The target was the bacterial mobilisation domain-containing protein from Pseudanabaena.

Target sequence: MTLSVKLTVRMTKDAKASLDKKASNLKVNPSEFVRFATDNYDPQTLPVQQPKVDWDTYHLLGELKFELNKIGTNINQLAHDANLSLLMGSPMQPQLDELTDLSNRINQAIGLIFGVRSQIIEIAGLTYKAEKEDDWEN

Starting binder: DIRRSEKRLFTIIRKILAKLGGSSDQAEAFEKKFDRLLENASDYDGDYFPISLLPQAIDVVIEVLEALEKKQ

The predicted pose of the binder on its target:
Amino acid sequence: MTLSVKLTVRMTKDAKASLDKKASNLKVNPSEFVRFATDNYDPQTLPVQQPKVDWDTYHLLGELKFELNKIGTNINQLAHDANLSLLMGSPMQPQLDELTDLSNRINQAIGLIFGVRSQIIEIAGLTYKAEKEDDWEN
Amino acid sequence: DIRRSEKRLFTIIRKILAKLGGSSDQAEAFEKKFDRLLENASDYDGDYFPISLLPQAIDVVIEVLEALEKKQ
């Protein structure tokens, strides 16, 4: 069969390197790889679609935040009680310092949870935006 | 009440570790840290977890969360 039509595509450096590597793994040139991939395309699984949204991890992180908040509330109450004892002359400074450090570490963990949940939501937003653009472009 | 939340904390983190990858060296390292924490707390069976071990538990939680952040 005669190959008589040419296609030119701009790609990122990383995308081109990945293409070349995949073609090399199959022991074909990049043009042969592209023709093979096109012939075997499965519309149920688009090969360059958006990353899957990990809602399970999002939910688990919400549960983790809830448990950390409960621990943090109890630690903050203990720190408040230690501070009152210190004002009354008890030698509670070491206990107060330990409780304060622990509260800071819990807040650090909660901040990381917000960060990871935001990454997941950003992916969900990109997926929704891409689908909406396809729907509205006629 | 802190102790009950800590047990639930470990359960949630184990589920997250399963999602990081079943056979990855990183997930195995976190599982070993959790197992050692639970061994050290074995005499606190459900009713009490010493506050002195809580910083170590939170440090493991932070390490797991940092690993998740990098995976994203």

All structures and effects on binding described here were predicted by computer, not measured in a laboratory.

## Variant 1

I2Y+I16L+I58E altered three binder isoleucines: I2 lay against target N74, I16 against target L60, and I58 against target L102, R105 and I106. The variant came out level with the starting design, which remained the reference. Y2 kept its contact and L16 added target L61. E58 formed a salt bridge with target R105 while still touching both hydrophobic neighbors, which may have compensated for its polarity.

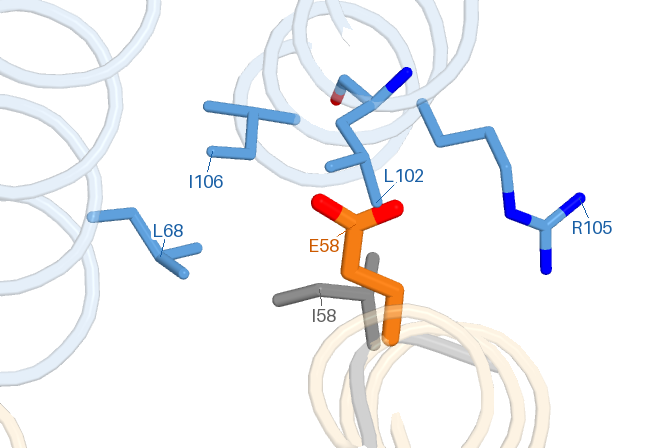
I58E beside target L102, R105 and I106, with the old side chain gray, the new one orange and target residues blue. Throughout, dashed lines are the polar contacts of just the one model drawn; the text goes by what most predictions agree on, which may be fewer bonds.

## Variant 2

I2V+S5T changed binder I2, next to target N74, and S5, which touched target I71 and hydrogen-bonded to E67. Predicted binding was essentially unchanged. V2 only grazed N74, and T5 kept I71 but lost the hydrogen bond, suggesting that neither weakened interaction mattered much.

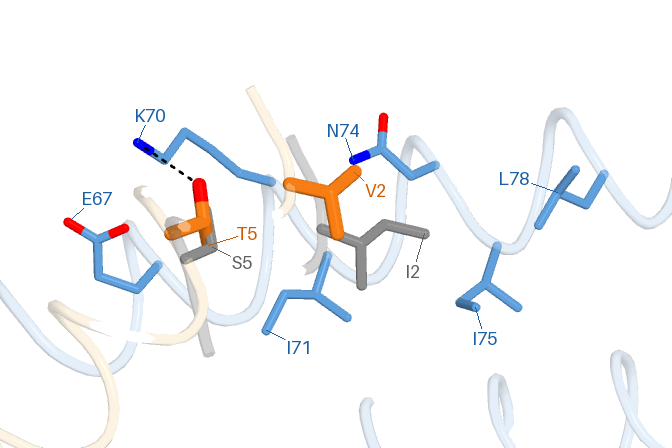
S5T and I2V near target E67, I71 and N74.

## Variant 3

In D1L+I16V+V61F, binder I16 had rested on target L60, while D1 and V61 had only brushed target N74 and L64, respectively. The changes were expected to hurt. L1 and F61 found no lasting partner, and V16 left L60, only skimming target L61. Valine may have been too short, though its effect was not isolated.

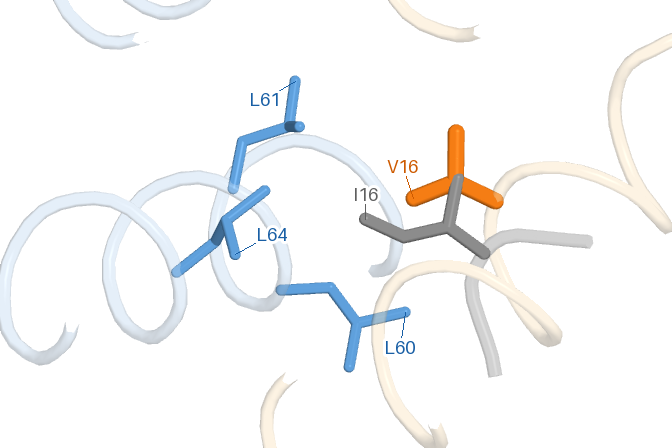
I16V near target L60, L61 and L64.

## Variant 4

S5R+I58F+L65I replaced binder S5 (by target E67 and I71), I58 (by target L102, R105 and I106) and L65 (among target L64, A109, L112 and I113). It came out behind in the prediction. R5 paired with target E67 but approached the like-charged K70, F58 added target L68, and I65 kept the same neighbors. Repulsion or crowding could have displaced the first helix, since binder I2 and L9 lost their contacts.

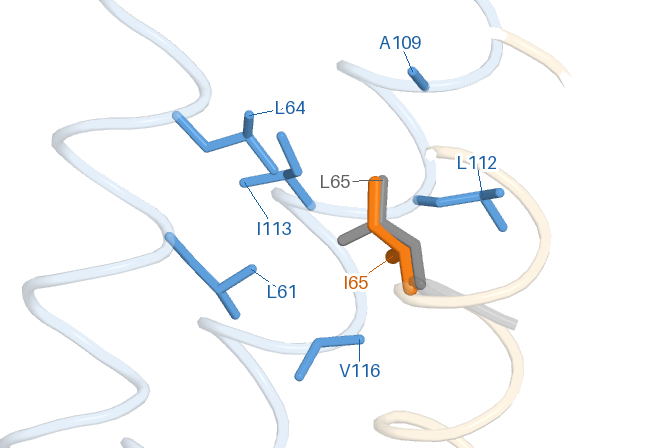
L65I among target L64, A109, L112 and I113.

## Variant 5

S5Y+I16Y+I62N changed binder S5, beside target E67 and I71; I16, on target L60; and I62, against target R105, Q108 and A109. The set was predicted to destabilize the complex severely. The binder could not be placed reliably, so no new contacts could be read. Two bulky rings and the loss of a hydrophobic side chain were all plausible causes.

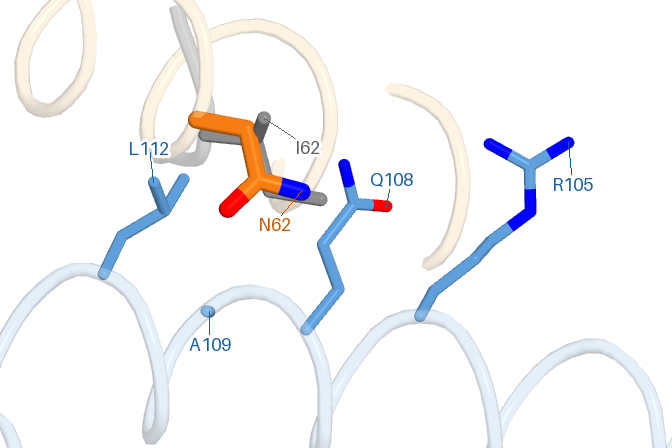
I62N near target R105, Q108 and A109.

## Variant 6

E6M+L65Y involved binder E6, which grazed target I71, and L65, nestled among target L64, A109, L112 and I113. This pair fell far behind in the prediction, with no trustworthy binding arrangement. Tyrosine was probably too large and polar for that hydrophobic pocket, although M6 could have contributed.

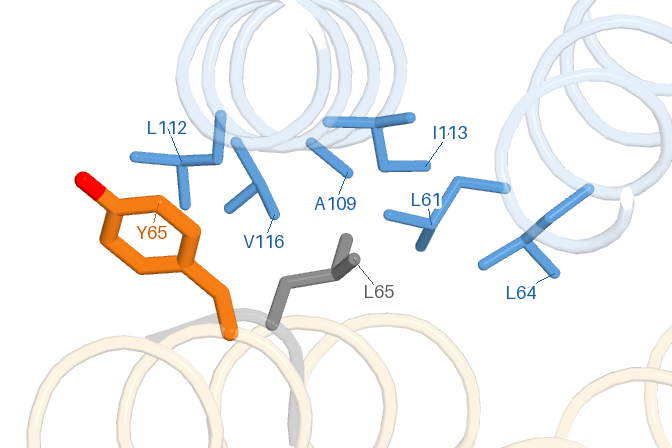
L65Y among target L64, A109, L112 and I113.

## Variant 7

D1T+I16L replaced binder D1, lightly touching target N74, and I16, on target L60. The variant came out ahead in the prediction and became the reference. T1 had no stable contact, but L16 reached both target L60 and L61, and binder V61 settled against target L64. Leucine's shape may have suited this patch, though I16L had also been part of the neutral variant 1.

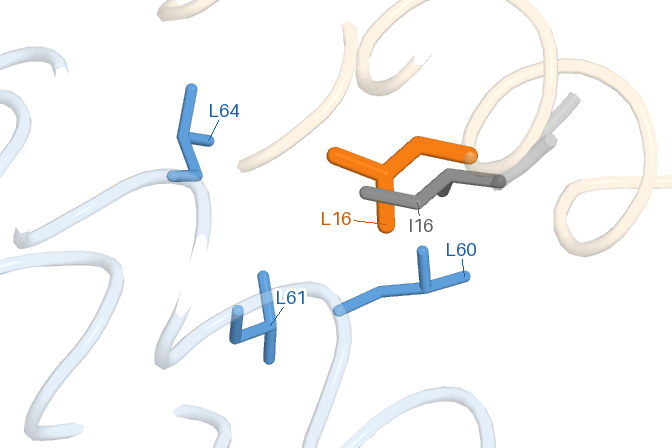
I16L near target L60, L61 and L64.

## Variant 8

I12T+L68S changed binder I12, against target E63 and L64, and binder L68, against target V116. Together they were expected to hurt badly. T12 kept its neighbors, S68 hardly reached V116, and binder L65 lost target L64 and A109. Small hydroxyl-bearing side chains probably covered these hydrophobic surfaces poorly.

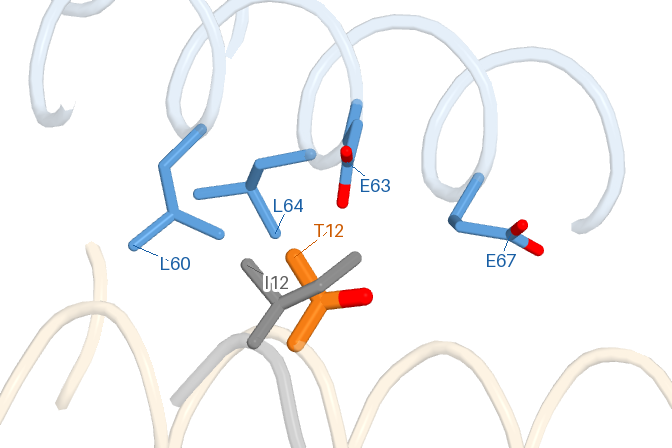
I12T near target L60, E63 and L64.

## Variant 9

D25S+D59E altered binder D25, which had no regular target partner, and D59, salt-bridged to target R105. The prediction hardly moved, so the reference stayed. S25 remained out of contact and E59 preserved the bridge, suggesting that either acid could serve.

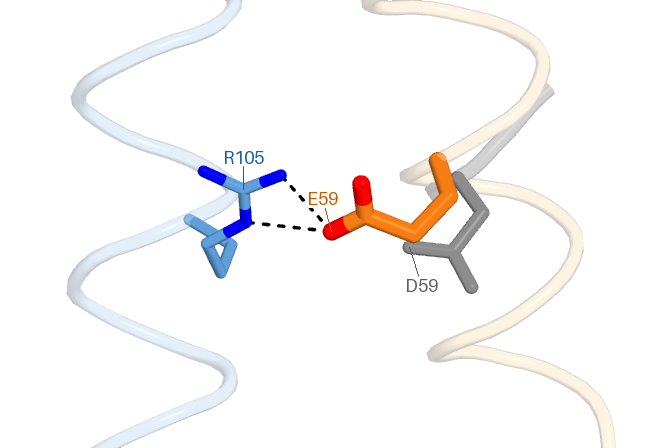
D59E beside target R105.

## Variant 10

I12V+L68E also replaced binder I12, by target E63 and L64, and binder L68, by target V116. It finished about even with the reference in the prediction. Both new residues kept those contacts. Compared with variant 8, valine offered a fully nonpolar surface and glutamate a longer reach than serine; either might explain the difference.

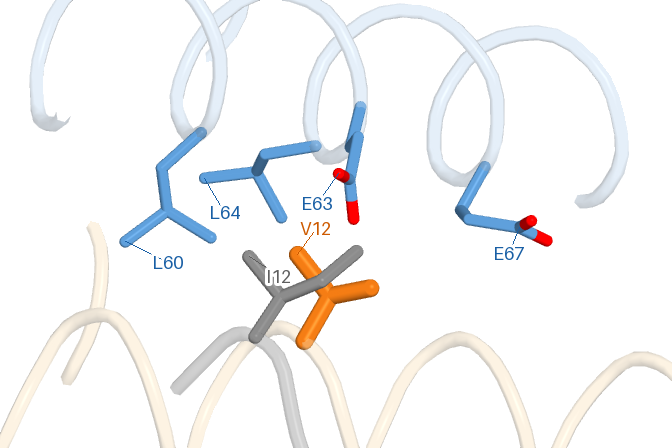
I12V near target L60, E63 and L64.

## Variant 11

R8W+K19M exchanged two positive binder residues: R8 formed a salt bridge with target E67, and K19 with target D54 and D56. The pair was predicted to destabilize the complex. W8 still touched E67, and M19 lay against target D56, T57 and L60, but the bridges were gone. Nonpolar contact was apparently a poor substitute for charge pairing along this acidic stretch.

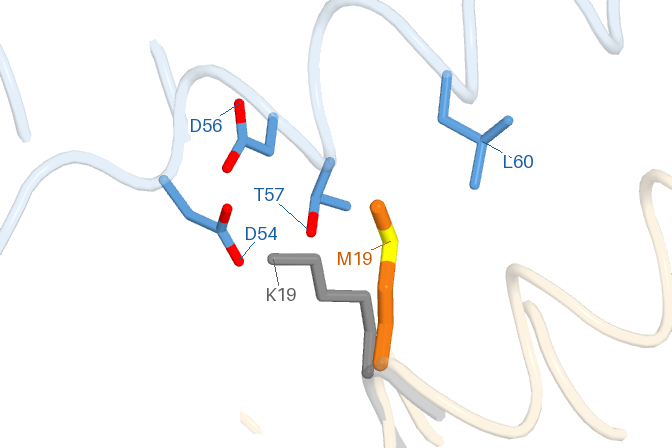
K19M near target D54, D56, T57 and L60.

## Variant 12

In I2L+E6F+P55R, binder I2 and E6 had no persistent contacts in the reference, and P55 only brushed target L102 and R105. These changes were expected to help and were carried forward. L2 met target I71 and N74, while F6 had no steady partner. R55 touched target L102 and formed a salt bridge with D101, despite nearing the positive R105. The added contacts, or removing a proline from the third helix, may have been responsible.

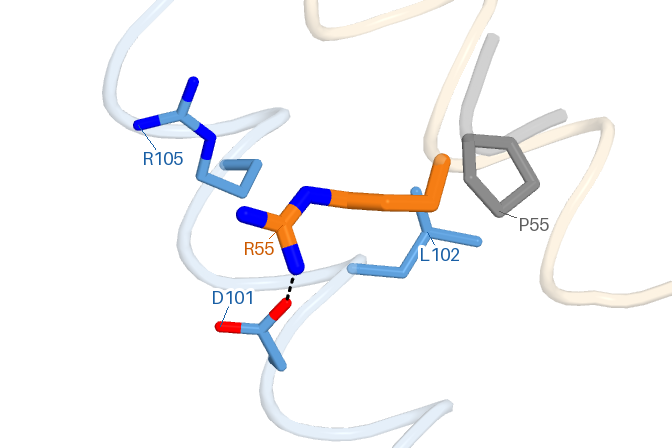
P55R near target D101, L102 and R105.

## Variant 13

L2T+I58Y replaced binder L2, on target I71 and N74, and I58, on target L102, R105 and I106. The prediction put it behind the reference. T2 hydrogen-bonded to N74 but left I71, and Y58 additionally reached target L68, I71 and I75. As in variant 4, a ring at position 58 touched more without an overall benefit, perhaps because it fitted awkwardly.

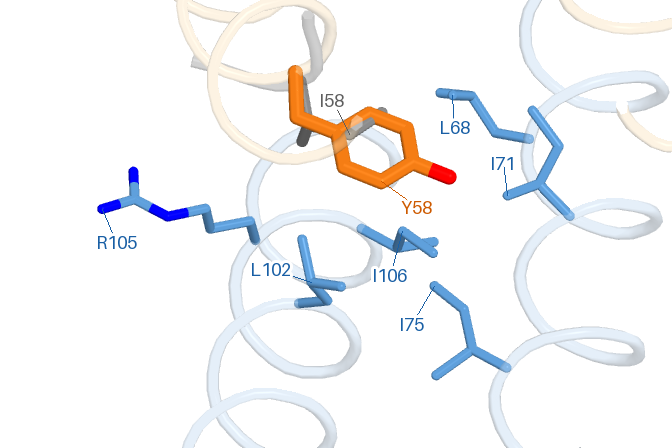
I58Y among target L68, I71, I75, L102, R105 and I106.

## Variant 14

I51Y+V61L+L65Y enlarged three binder residues. I51 lay against target E98 and L99, V61 skimmed target L64, L68 and A109, and L65 sat among target L64, A109, L112 and I113. The variant came out far behind, and its predicted placement was unreliable. Sharing L65Y with variant 6 strengthened the suspicion that tyrosine overfilled the pocket, without proving it.

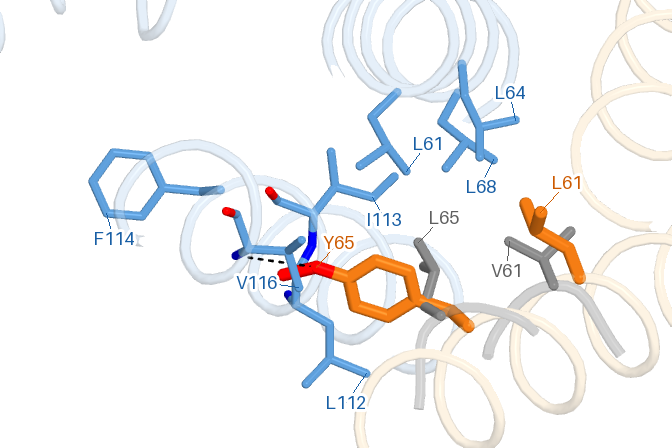
L65Y and V61L near target L64, L68, L112 and I113.

## Variant 15

S5A+I13T changed binder S5, touching target I71, and I13, touching target L64. Little effect on binding was predicted, and neither change was kept. A5 retained I71, while T13 drew back from L64. Position 5 evidently did not need its hydroxyl, and position 13 seemed peripheral.

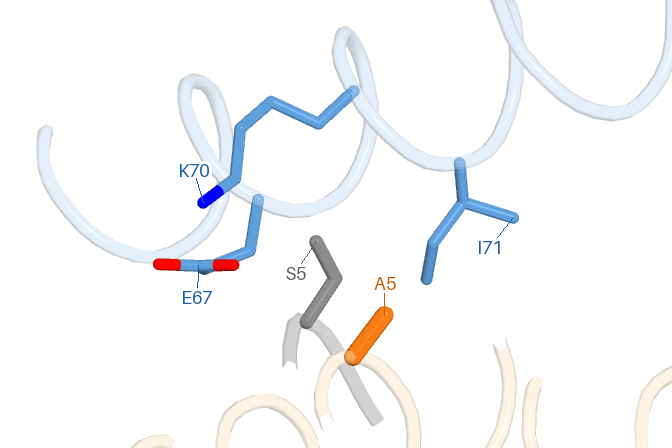
S5A near target E67, K70 and I71.

## Variant 16

L16F+L54A+E66A replaced binder L16 (on target L60 and L61), L54 (on target L102) and E66 (on target L112). The combination was expected to hurt. F16 kept both partners, but the alanines scarcely reached theirs, and binder K19 lost its bridge to target D56. Reduced coverage by the third helix, or the extra bulk at 16, may have been the cost.

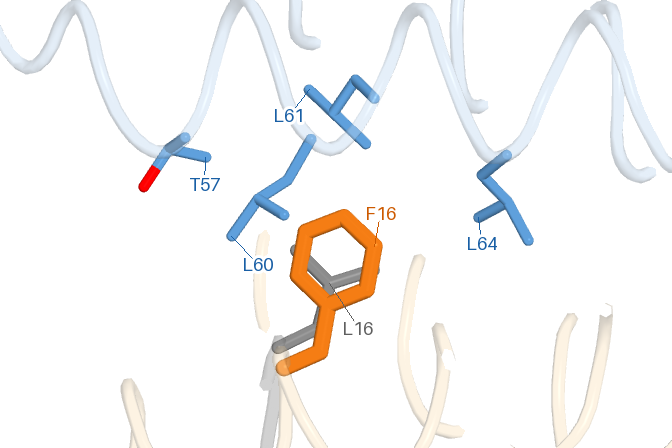
L16F near target T57, L60 and L61.

## Variant 17

L9A+K15R altered binder L9, against target L64 and L68, and K15, against target L60. The pair was predicted to stabilize the complex and became the reference. A9 only grazed target L64 and E67, R15 kept L60, and binder K19 gained contact with target D56 and T57. A smaller residue at 9 may have let the helix settle, but the contacts did not clearly explain the gain.

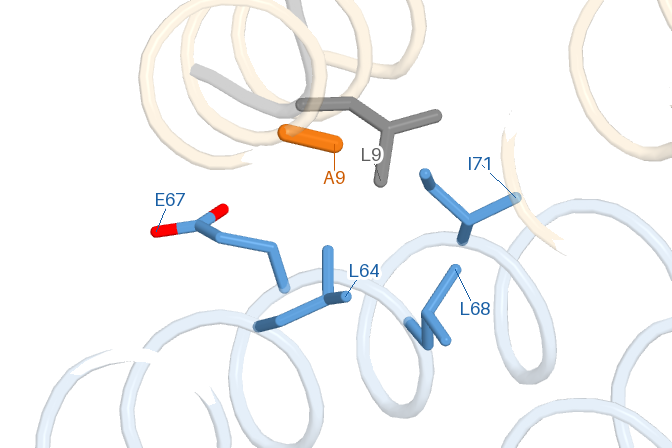
L9A near target L64, E67 and L68.

## Variant 18

L2Y+F6Y+I13Y changed binder L2, against target I71, N74 and I75; F6, against target I71; and I13, at the fringe of target L64. It came out well behind in the prediction, a large setback. Y2 kept only N74, Y6 stayed on I71, Y13 had no consistent contact, and binder L65 lost target L64. Three bulky, partly polar rings may have disturbed how the helices sat.

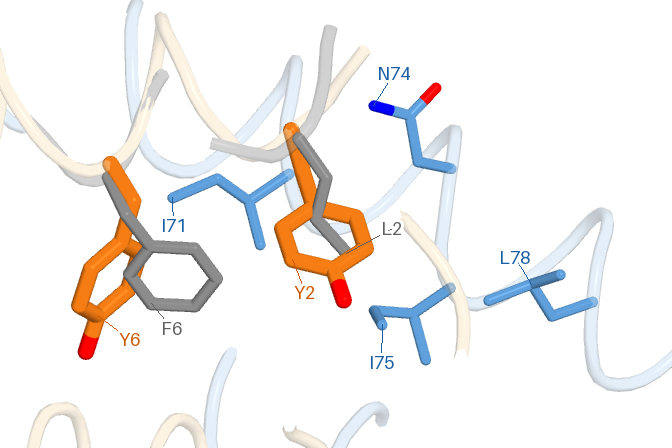
L2Y and F6Y near target I71, N74 and I75.

## The resulting binder

Variant 17 was the best overall, carrying D1T+I2L+E6F+L9A+K15R+I16L+P55R. It came out far ahead of the starting design in the prediction, with a confidently modelled interface.

Final binder: TLRRSFKRAFTIIRRLLAKLGGSSDQAEAFEKKFDRLLENASDYDGDYFPISLLRQAIDVVIEVLEALEKKQ

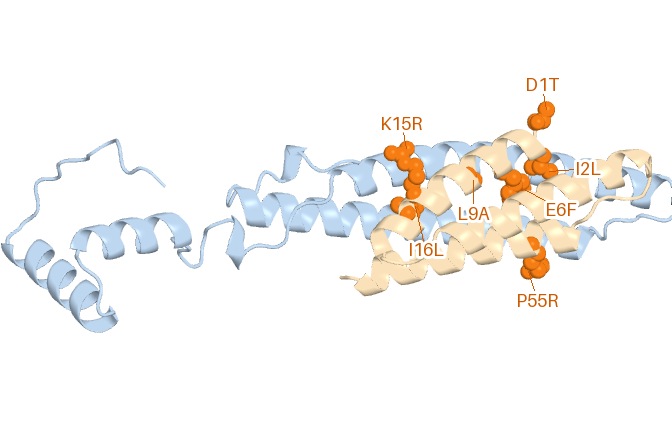
The final complex, with the target pale blue, the binder pale orange and the changed side chains as orange spheres.

## What the target wants

Changes were always made in groups, so preferences at single positions remained inferences. The predictions favored medium-sized aliphatic residues at the center of the interface. On the binder's first helix, I12 and L16 covered target L60, L61 and L64, while L2 and F6 met target I71. On the third, L54, I58, I62 and L65 ran along target L102, I106, A109, L112 and I113. Binder position 68 seemed to need enough length to reach target V116, and small residues suited positions 5 and 9.

At the edges, the predictions favored complementary charge: binder K19 by target D54 and D56, R8 by target E67, and an acid at 59 by target R105. Binder R55 was retained, though its bridge to target D101 was absent from the final model.

The predictions argued against tyrosine at binder position 65, rings at 58 and several new tyrosines at once. They also disfavored small polar residues at 12, 62 and 68, and removing the positive charges at 8 and 19 together.